The target is a DNA-directed DNA polymerase from Pseudomonadota, an enzyme that copies DNA, and the chain used here may be only one domain of it. The binder is a nanobody, a single antibody domain of 112 residues. Both chains are numbered sequentially from their first residue, so the nanobody numbers do not follow an antibody scheme.

Target sequence: MRYVVLDTETTGLNVDDGHRVIEIGCVEIENRSLTGREYHQKINPVREVDKGAEEIHGMNAAQLKIYPKFEGIVEEFIEFIEGATLIIHNAEFDKGFLDAELTRAGKCELNEICNKIIDSLKLARELHPMKKASLDALCIRGRY

Starting nanobody sequence: EVQLVESGGGLVQAGGSLRLSCVASGITSSKIRLAWYRQPPGNERDWVATITNRFTSYADSVKGRFTVSRDNAKNTLYLQMNSLEPEDTATYYCWDLTSEIWGQGTLVTVSS

Here is the predicted structure of the unmutated complex.
């Protein structure tokens, strides 16, 4: 089973306020180990970055203008994640942003592209009642 | 170290065609992640097209008219531009997505 750990950075916190994805990071896992395959892309959001977000990840609109817009990289991104089981910490956040970007680019939503999405935070909570469960540490540069 | 050198720019009449080349050196990966950008006079750089080992993608404004291709033996990326319009006038740049290195650019002028 192919797993992909996925994380994003955004211009702000609320997708309904028109915030956009500015960075996607993906790391492949197979047979419980890193394969060495990864996908990393900064993206021009074609809008300003909120000050709070900039303080966390260090990127602003001027720096991001040189990168492709989402539609310029979406096919490479889809190819990397297609058919994989995605592992995302607090997945509702990243899925909401990625679904908005995919829809804007005329593509299917994340659930139609990948095999399934595992929320690593939700999974940890389900295992925690026994006090012995731990999730595998899945580290992409997170902004959390 | 990655170096990118563009060529093939020039003056062309509207409706004409032109092929740009980007010769890349110093790329050590077998994975190709290159893009064409253009900067119209007095404007910012705009994305035109991207080519990877498996995909090409294009800005809406050039779809159907421009084609990217590559010659791995010569480490060269091409941009075939057909049905050129005056709005395509710009300096065209090659960019390596991995190293984030730009070429020096080649000027394309499309006269009406």
């Amino acid at each position: 089973m192919r797993y992909v750990v996925l994380d994003t950075e955004t211009t702000g916190l609320n997708v309904d306020d028109g915030h956009r994805v500015i960075e996607i990071g993906c790391v492949e896992i197979e047979n419980r180990s890193l394969t060495g395959r990864e996908y990393h892309q900064k993206i021009n959001p074609v809008r300003e970055v909120d000050k709070g977000a900039e303080e966390i990840h260090g990127m602003n609109a001027a720096q991001l203008k040189i990168y492709p817009k989402f539609e310029g990289i979406v096919e490479e991104f889809i190819e990397f994640i297609e058919g994989a089981t995605l592992i995302i910490h607090n997945a509702e956040f990243d899925k909401g942003f990625l679904d908005a970007e995919l829809t804007r680019a005329g593509k299917c939503e994340l659930n139609e592209i990948c095999n399934k999405i595992i929320d690593s935070l939700k999974l940890a909570r389900e295992l925690h009642p026994m006090k012995k469960a731990s999730l595998d540490a899945l580290c992409i540069r997170g902004r959390y | 170290e990655v170096q990118l050198v563009e060529s093939g720019g020039g003056l062309v009449q509207a409706g004409g065609s032109l092929r740009l080349s980007c010769v890349a050196s110093g790329i050590t990966s077998s994975k190709i992640r290159l893009a064409w950008y253009r900067q119209p006079p007095g404007n910012e750089r705009d994305w035109v097209a991207t080519i990877t080992n498996r995909f090409t993608s294009y800005a809406d404004s050039v779809k159907g008219r421009f084609t990217v291709s590559r010659d791995n033996a010569k480490n060269t990326l091409y941009l075939q531009m057909n049905s050129l319009e005056p709005e395509d006038t710009a300096t065209y740049y090659c960019w390596d997505l991995t190293s984030e290195i730009w070429g020096q650019g080649t000027l394309v002028t499309v006269s009406s």

The site on the target combines three kinds of surface. Its helices supply an acidic face, Glu71, Glu75, Glu76 and Glu79, interrupted by the small Gly72 and bordered by Lys65. Its loops supply a greasier patch, Ile66, Tyr67 and Pro68, with the basic Arg37 and Lys69 nearby. A strand adds the polar Tyr39, His40 and Gln41. A binder therefore has to answer negative charge in one place and offer flat, nonpolar surface in another. Every structure and every verdict below comes out of computation; nobody has measured binding.

We begin with the starting nanobody as the working design, and compare each variant with the working design of the moment.

The first variant carries three substitutions: threonine 52 to serine and serine 57 to arginine in CDR2, and tryptophan 95 to tyrosine in CDR3. In the working design, Thr52 only grazes the target's Glu76, Ser57 hydrogen-bonds through its side chain to the backbone of Gly72, and Trp95 lies against Tyr67 and Pro68. Relative to the working design, the predicted affinity of this binder for the target is lowered, so the starting nanobody stays. The model gives no dependable placement for the new side chains. One possible reason is size: arginine is far bulkier than the serine that sat beside Gly72. The three changes cannot be separated, however.

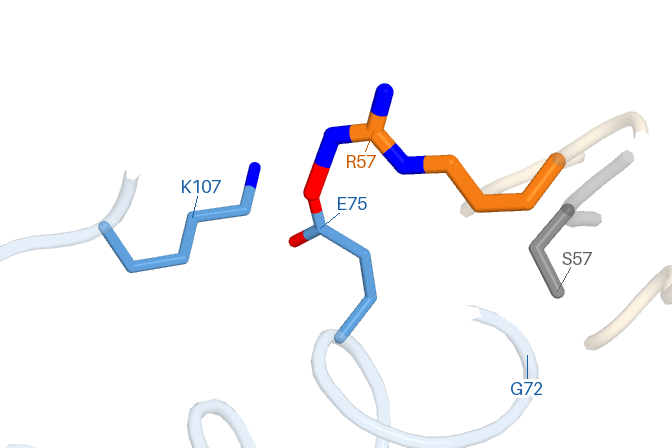
Close-up of serine 57 to arginine, with the old side chain in gray, the new one in orange and the target's Gly72, Glu75 and Lys107 in blue. The close-ups each come from a single predicted structure, whose polar contacts are dashed; the discussion ignores those that don't recur across predictions.

Next, a single substitution in CDR2: arginine 54 to lysine. Arg54 lies along the target's Glu79 and forms a salt bridge with it. Under this variant, interaction with the target is predicted to be essentially unaffected, and the working design is kept. Lys54 makes the same packing contact and the same salt bridge. The likely reason is simple: both side chains are long and positively charged, and either can answer a glutamate.

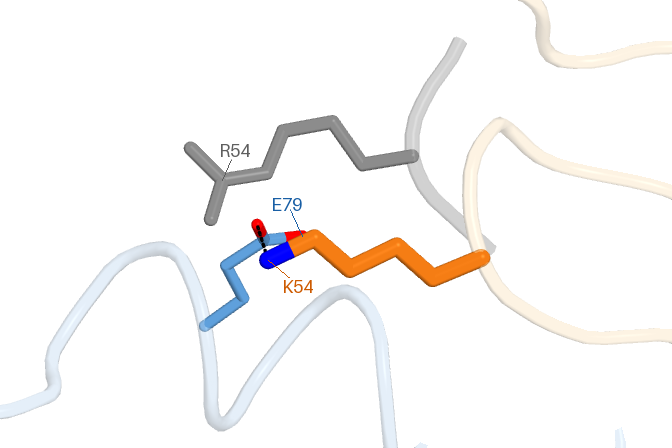
Close-up of arginine 54 to lysine, with the target's Glu79.

The same lysine now returns in company: threonine 52 to serine, arginine 54 to lysine, and tryptophan 95 to histidine. The old residues are the ones we have met, Thr52 grazing Glu76, Arg54 paired with Glu79, and Trp95 against Tyr67 and Pro68. According to the structural model, this combination decreases binding to the target, and it is set aside. None of the three new side chains is placed with confidence. Since lysine 54 alone was neutral, suspicion falls on the other two, perhaps on histidine, which offers a smaller and more polar ring than tryptophan to the loop.

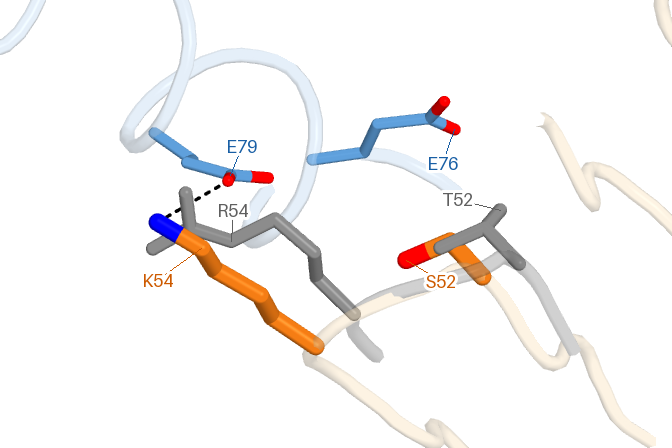
Close-up of arginine 54 to lysine and threonine 52 to serine, with the target's Glu76 and Glu79.

Consider arginine 54 to histidine, phenylalanine 55 to tyrosine, and glutamate 100 to tryptophan. Arg54 holds Glu79 as before; Phe55, also in CDR2, covers Glu75, Glu76 and Glu79; Glu100, in CDR3, hydrogen-bonds to Tyr67 and rests against it. Relative to the working design, the computed affinity is lowered, and the variant is not carried forward. Its contacts are unresolved. Tryptophan cannot bring the negative charge of glutamate to Tyr67, which may contribute, but the variant does not tell us which change matters.

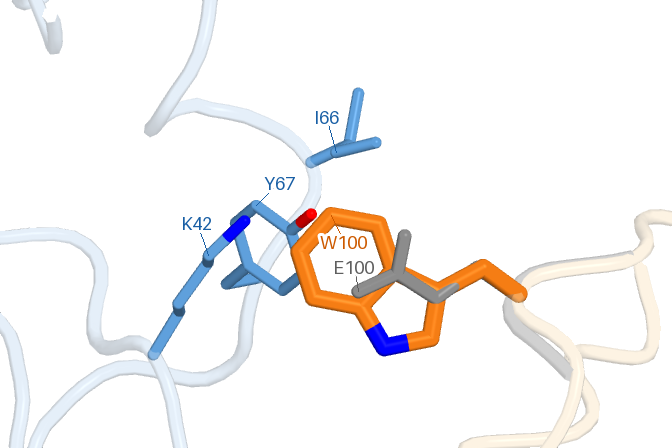
Close-up of glutamate 100 to tryptophan, the variant laid onto the earlier design's pose, with the target's Lys42, Ile66 and Tyr67.

Now phenylalanine 55 to threonine, alone. Phe55 spreads a large aromatic ring over Glu75, Glu76 and Glu79. Under this variant, interaction with the target is predicted to be favoured, and it becomes the working design. Thr55 still packs on Glu75 and Glu79. Elsewhere, Thr50 gains a hydrogen bond to the backbone of Gly72 and Thr52 now packs on Glu76, while Arg54 comes near the like-charged Arg37 and Trp102 lets go of Ile66. A plausible reading is that a small, partly polar side chain suits a row of glutamates better than a greasy ring does.

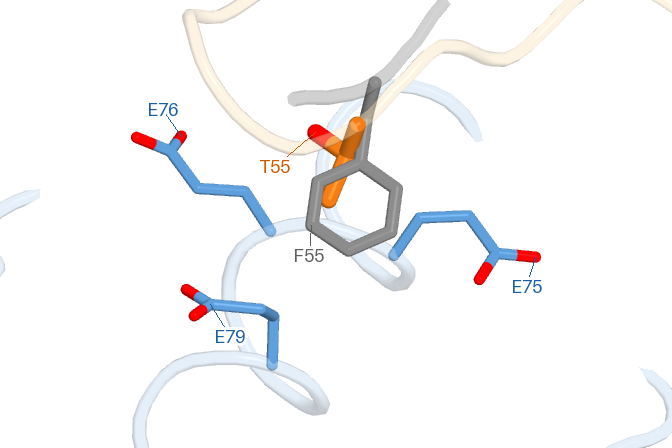
Close-up of phenylalanine 55 to threonine, with the target's Glu75, Glu76 and Glu79.

Three neighbours in CDR2 change next: threonine 52 to histidine, threonine 56 to valine, and serine 57 to asparagine. Thr52 packs on Glu76, Thr56 touches Glu75 lightly, and Ser57 now leans on Glu75. According to the structural model, this variant greatly decreases binding to the target, and the working design stands. No reliable contacts can be read for the new residues. Histidine and asparagine are both larger than what they replace, so crowding is a reasonable guess, though the changes came together.

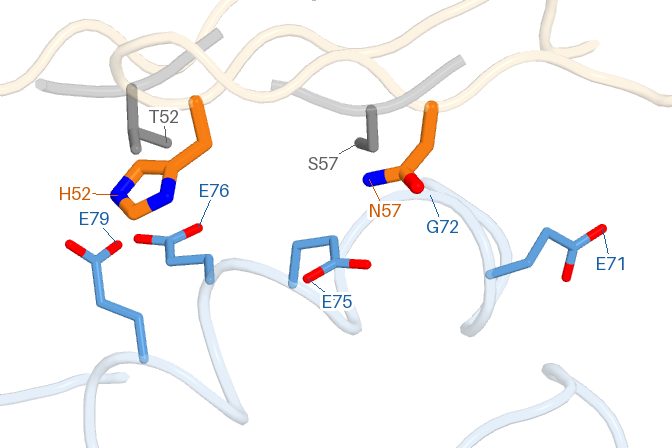
Close-up of serine 57 to asparagine and threonine 52 to histidine, with the target's Glu71, Gly72, Glu75, Glu76 and Glu79.

Consider threonine 50 to valine together with leucine 97 to methionine. Thr50, in CDR2, hydrogen-bonds to the backbone of Gly72; Leu97, in CDR3, packs on Pro68. Relative to the working design, the predicted affinity is raised, and both substitutions are carried forward. Curiously, the direct contacts look lighter: Val50 just meets Gly72, and Met97 makes slight contact with Gln41, Pro68 and Ile73. The gains appear elsewhere, where Tyr37 hydrogen-bonds to the backbone of Ile66 and Asp46 forms a salt bridge with Lys69. These framework contacts may account for the improvement, but neither substitution can claim it alone.

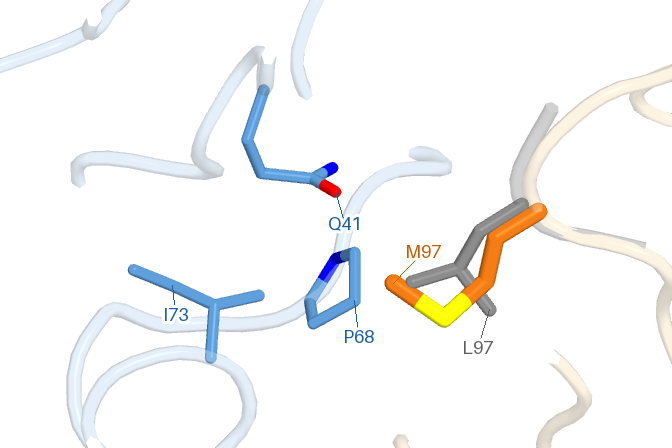
Close-up of leucine 97 to methionine, with the target's Gln41, Pro68 and Ile73.

Back in CDR2, we take threonine 52 to valine, arginine 54 to glycine, and serine 57 to aspartate. Thr52 packs on Glu76, Arg54 pairs with Glu79 while sitting near Arg37, and Ser57 packs on Gly72. Under this variant, interaction with the target is predicted to be strongly disfavoured, and it is dropped. The model cannot settle the new side chains. Charge offers a sensible explanation: glycine removes a positive group from an acidic surface, and aspartate adds a negative one.

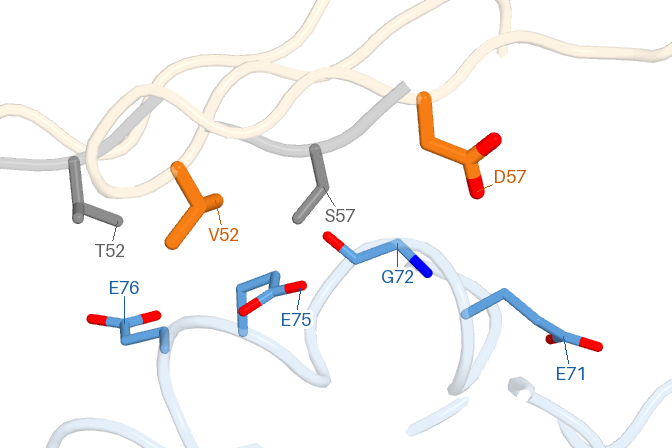
Close-up of threonine 52 to valine and serine 57 to aspartate, with the target's Glu71, Gly72, Glu75 and Glu76.

A single substitution in CDR1 follows: arginine 33 to threonine. Arg33 hydrogen-bonds to Gln41, packs on Glu76 and forms a salt bridge with it. According to the structural model, this variant decreases binding to the target by a wide margin, and the working design is unchanged. Thr33 has no trustworthy placement. Here no other change muddies the reading: threonine is short and uncharged, so it cannot replace the salt bridge to Glu76, and that loss probably explains much of the result.

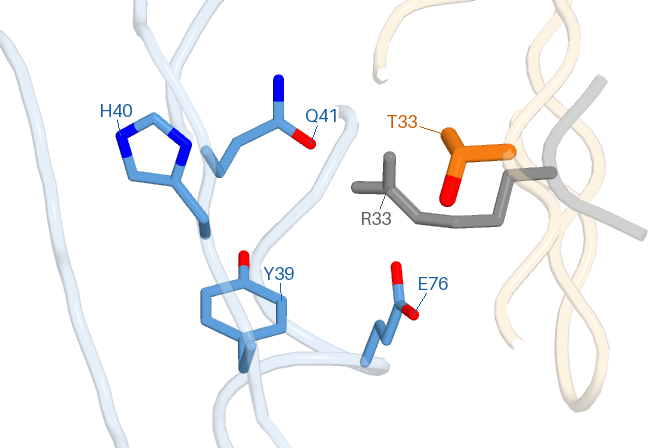
Close-up of arginine 33 to threonine, with the target's Tyr39, His40, Gln41 and Glu76.

Consider threonine 56 to lysine, tryptophan 95 to aspartate, and glutamate 100 to tyrosine. Thr56 brushes Glu75; Trp95 packs on Ile66, Tyr67 and Pro68; Glu100 hydrogen-bonds to Tyr67 and packs on it. Relative to the working design, the modelled affinity is lowered severely, and nothing is carried forward. The new contacts remain undefined. Aspartate is small and charged where a broad aromatic surface had covered nonpolar residues, which is a likely part of the trouble, although the two other changes may share in it.

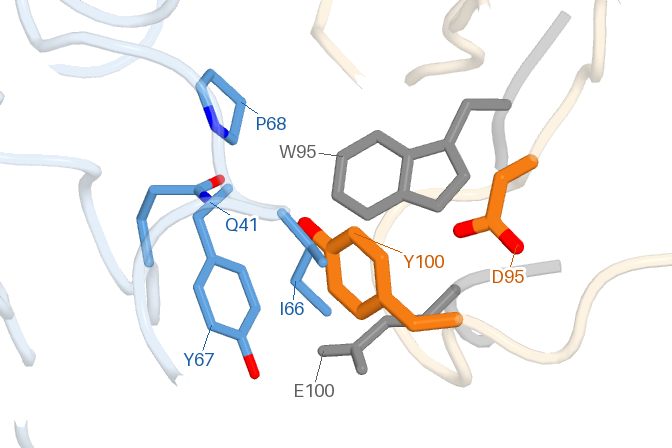
Close-up of glutamate 100 to tyrosine and tryptophan 95 to aspartate, with the target's Gln41, Ile66, Tyr67 and Pro68.

Two conservative-looking substitutions come next: threonine 55 to serine and glutamate 100 to aspartate. Thr55 packs on Glu75, Glu76 and Glu79, and Glu100 keeps its hydrogen bond and packing with Tyr67. Under this variant, interaction with the target is predicted to be heavily disfavoured, so the working design remains. Neither new residue is confidently posed. Each substitution keeps the chemical character but removes one carbon, so lost reach or packing may be to blame; the size of the drop is more than the contacts can explain.

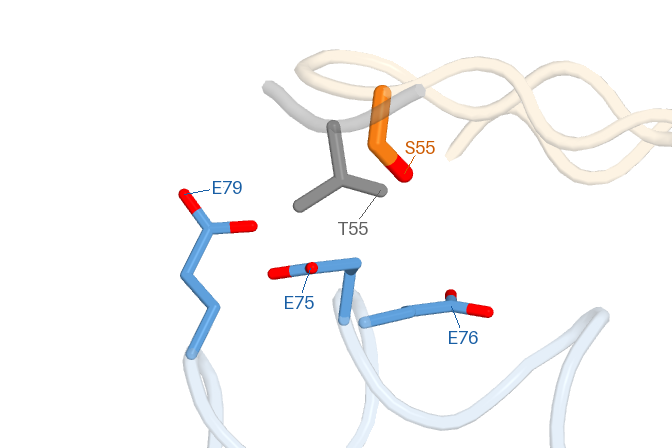
Close-up of threonine 55 to serine, with the target's Glu75, Glu76 and Glu79.

We return to the middle of CDR2 with valine 50 to asparagine, threonine 56 to arginine, and serine 57 to aspartate. Val50 lightly touches Gly72, Thr56 lightly touches Glu75, and Ser57 packs on Gly72. According to the structural model, this set sharply decreases binding to the target, and it is rejected. The model offers no firm contacts for any of the three. An added negative charge at 57, close to several glutamates, is a reasonable suspect, but not an isolated one.

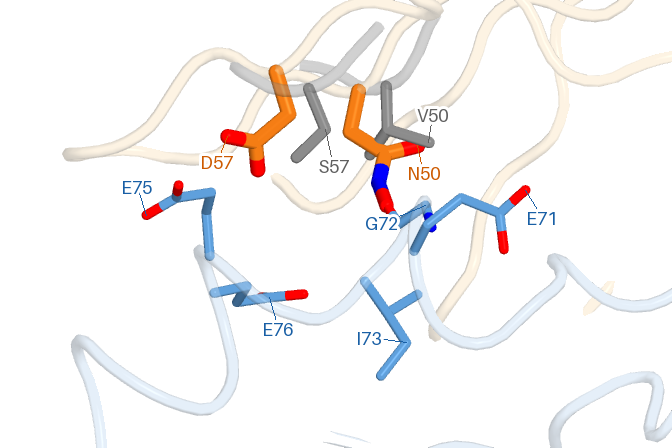
Close-up of serine 57 to aspartate and valine 50 to asparagine, with the target's Glu71, Gly72, Ile73, Glu75 and Glu76.

Consider arginine 33 to lysine, arginine 54 to proline, and serine 57 to arginine. Arg33 serves Gln41 and Glu76, Arg54 serves Glu79, and Ser57 packs on Gly72. Relative to the working design, the expected affinity is very much lowered, and the variant goes no further. The replacements have no well-defined poses. Lysine keeps the positive charge at 33, so charge there cannot be the whole story; proline, however, removes the charge that met Glu79.

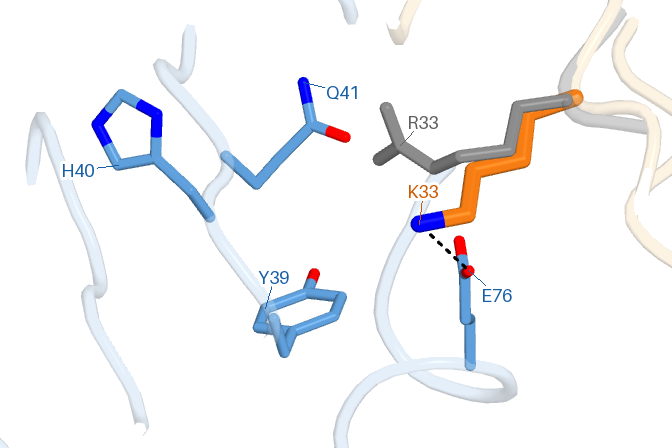
Close-up of arginine 33 to lysine, with the target's Tyr39, His40, Gln41 and Glu76.

Position 54 is now changed by itself, arginine 54 to asparagine. Arg54 packs on Glu79, bridges to it, and lies near the like-charged Arg37. Under this variant, interaction with the target is predicted to be about the same, and the arginine is retained. Asn54 still packs on Glu79 and replaces the salt bridge with a hydrogen bond. Tyr37 also packs on Ile66, and Trp47 on Pro68. Apparently a polar partner for Glu79 can suffice, perhaps because giving up the charge also relieves the repulsion from Arg37.

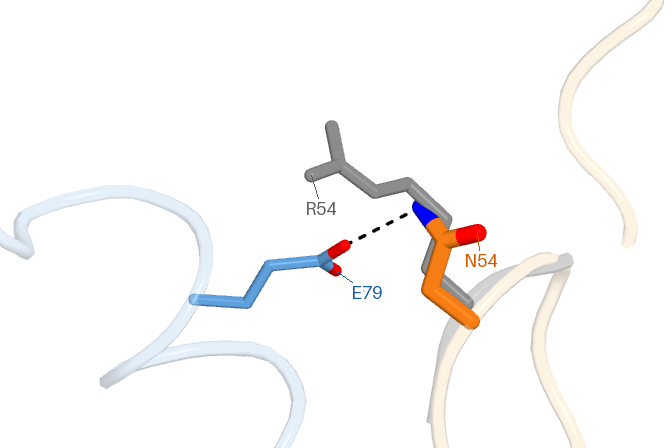
Close-up of arginine 54 to asparagine, with the target's Glu79.

The next variant combines lysine 31 to asparagine in CDR1 with asparagine 53 to proline and arginine 54 to lysine in CDR2. Lys31 and Asn53 have no steady contact with the target; Arg54 has its usual pairing with Glu79. According to the structural model, this variant increases binding to the target, and all three substitutions enter the working design. Asn31 and Pro53 still make no steady contact, and Lys54 repeats the contacts of arginine. The one visible gain is Tyr37 packing on Ile66. Lysine 54 was neutral alone in the starting design, so the benefit may lie with its partners, but the contacts do not show how.

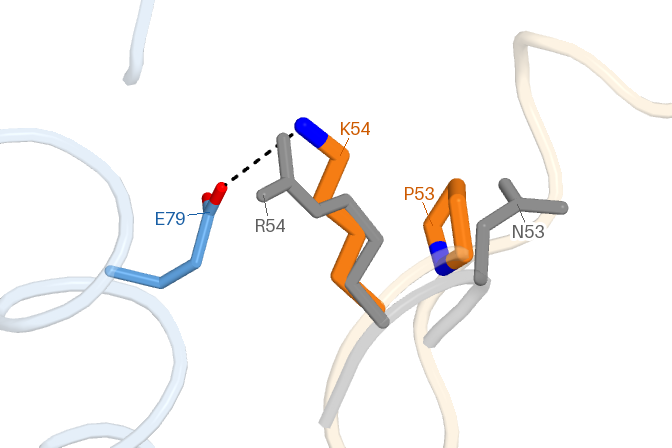
Close-up of arginine 54 to lysine and asparagine 53 to proline, with the target's Glu79.

Consider valine 50 to isoleucine, threonine 55 to asparagine, and serine 57 to proline. Val50 touches Gly72, Thr55 packs on Glu75, Glu76 and Glu79, and Ser57 packs on Gly72. Relative to the working design, the predicted affinity is drastically lowered, and the variant is abandoned. This time the contacts can be read. Ile50 actually packs on Pro68 and Gly72, but Asn55 and Pro57 keep only slight versions of the old contacts, and Trp47 loses Lys69. Lys54 also moves away from Arg37. The weaker packing at 55 and 57 probably outweighs the gain at 50.

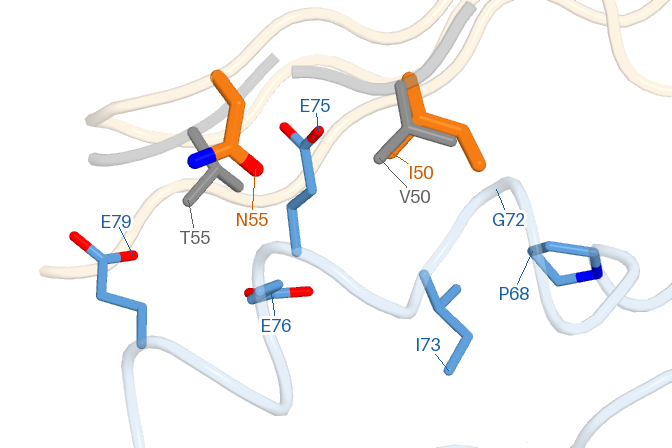
Close-up of threonine 55 to asparagine and valine 50 to isoleucine, with the target's Pro68, Gly72, Ile73, Glu75, Glu76 and Glu79.

We now take serine 30 to glutamate in CDR1, tyrosine 58 to leucine in CDR2, and methionine 97 to leucine in CDR3. Ser30 and Tyr58 have no steady contact with the target, and Met97 lightly meets Gln41, Pro68 and Ile73. Under this variant, interaction with the target is predicted to be favoured, and it becomes the working design. Glu30 and Leu58 also stay clear of steady contact, and Leu97, the residue the starting nanobody had, touches only Gln41. The contacts do not explain the improvement.

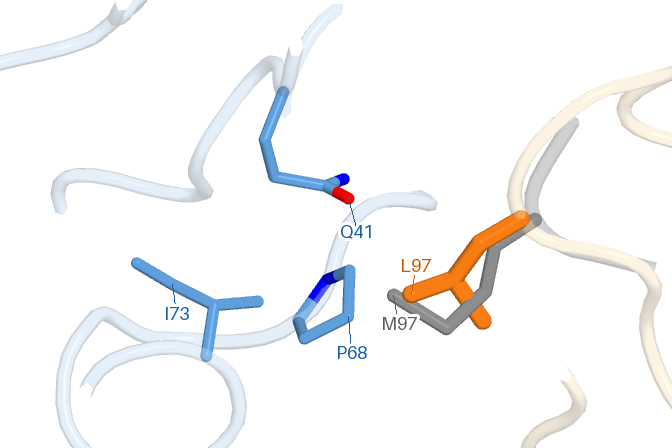
Close-up of methionine 97 to leucine, with the target's Gln41, Pro68 and Ile73.

Another triple variant has arginine 33 to serine, valine 50 to glycine, and serine 57 to glutamine. Arg33 holds Gln41 and Glu76, while Val50 and Ser57 both pack on Gly72. According to the structural model, this variant decreases binding to the target very strongly, and the working design is kept. No new contact is confidently modelled. Serine, like threonine before it, is too short and has no charge to bridge to Glu76, which is probably a substantial part of the loss.

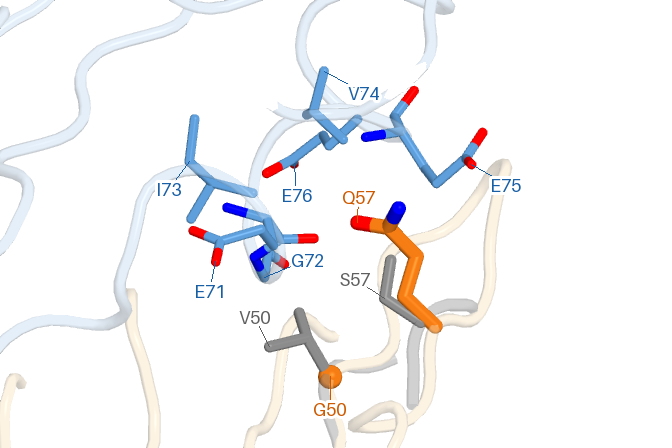
Close-up of serine 57 to glutamine and valine 50 to glycine, the variant laid onto the earlier design's pose, with the target's Glu71, Gly72, Ile73, Val74, Glu75 and Glu76.

The best design overall is therefore the one that gained glutamate 30, leucine 58 and leucine 97. Compared with the starting nanobody it also carries asparagine 31, valine 50, proline 53, lysine 54 and threonine 55, while position 97 has come back to its original leucine. Its predicted affinity is far above that of the start, and its modelled interface is confident.

Sequence of the best design: EVQLVESGGGLVQAGGSLRLSCVASGITSENIRLAWYRQPPGNERDWVAVITPKTTSLADSVKGRFTVSRDNAKNTLYLQMNSLEPEDTATYYCWDLTSEIWGQGTLVTVSS

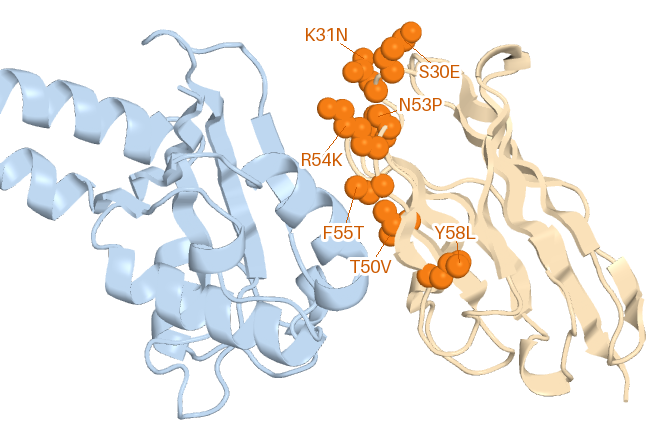
The whole final complex, with the target in pale blue, the binder in pale orange, and the side chains that differ from the start as orange spheres.

What, then, does this target want from a binder? On the acidic helices, the predictions favor a long, positively charged side chain at 33, where arginine meets Glu76 and Gln41; threonine alone was heavily penalized. Position 54 needs a partner for Glu79, and arginine, lysine and asparagine all serve. Position 55 favors threonine over phenylalanine, while serine and asparagine appeared only in losing combinations.

Near Gly72, the predictions favor small residues: valine at 50 and serine at 57. Every replacement tried at 57 did poorly, whether larger, charged or rigid, but always alongside other changes, so the warning is strong without being proven. Threonine at 52 and 56 is likewise the safer choice on the same terms.

On the loop patch, tryptophan 95 supplies broad aromatic cover for Tyr67 and Pro68, and glutamate 100 a hydrogen bond to Tyr67. Their replacements all lost, though never singly. Position 97 tolerates leucine or methionine. The framework helps too, with Tyr37 at Ile66, Glu44 at Lys65, Asp46 at Lys69 and Trp47 across Pro68 and Gly72; none of these was varied, so their importance is inferred from contacts only.

The predictions advise against removing the charge at 33, adding negative charge beside the glutamates, or crowding Gly72. They also leave a caution: some of the predicted gains came with changes at positions 30, 31, 53 and 58, which make no steady contact at all, so a contact list is a guide to this interface and not a full account of it.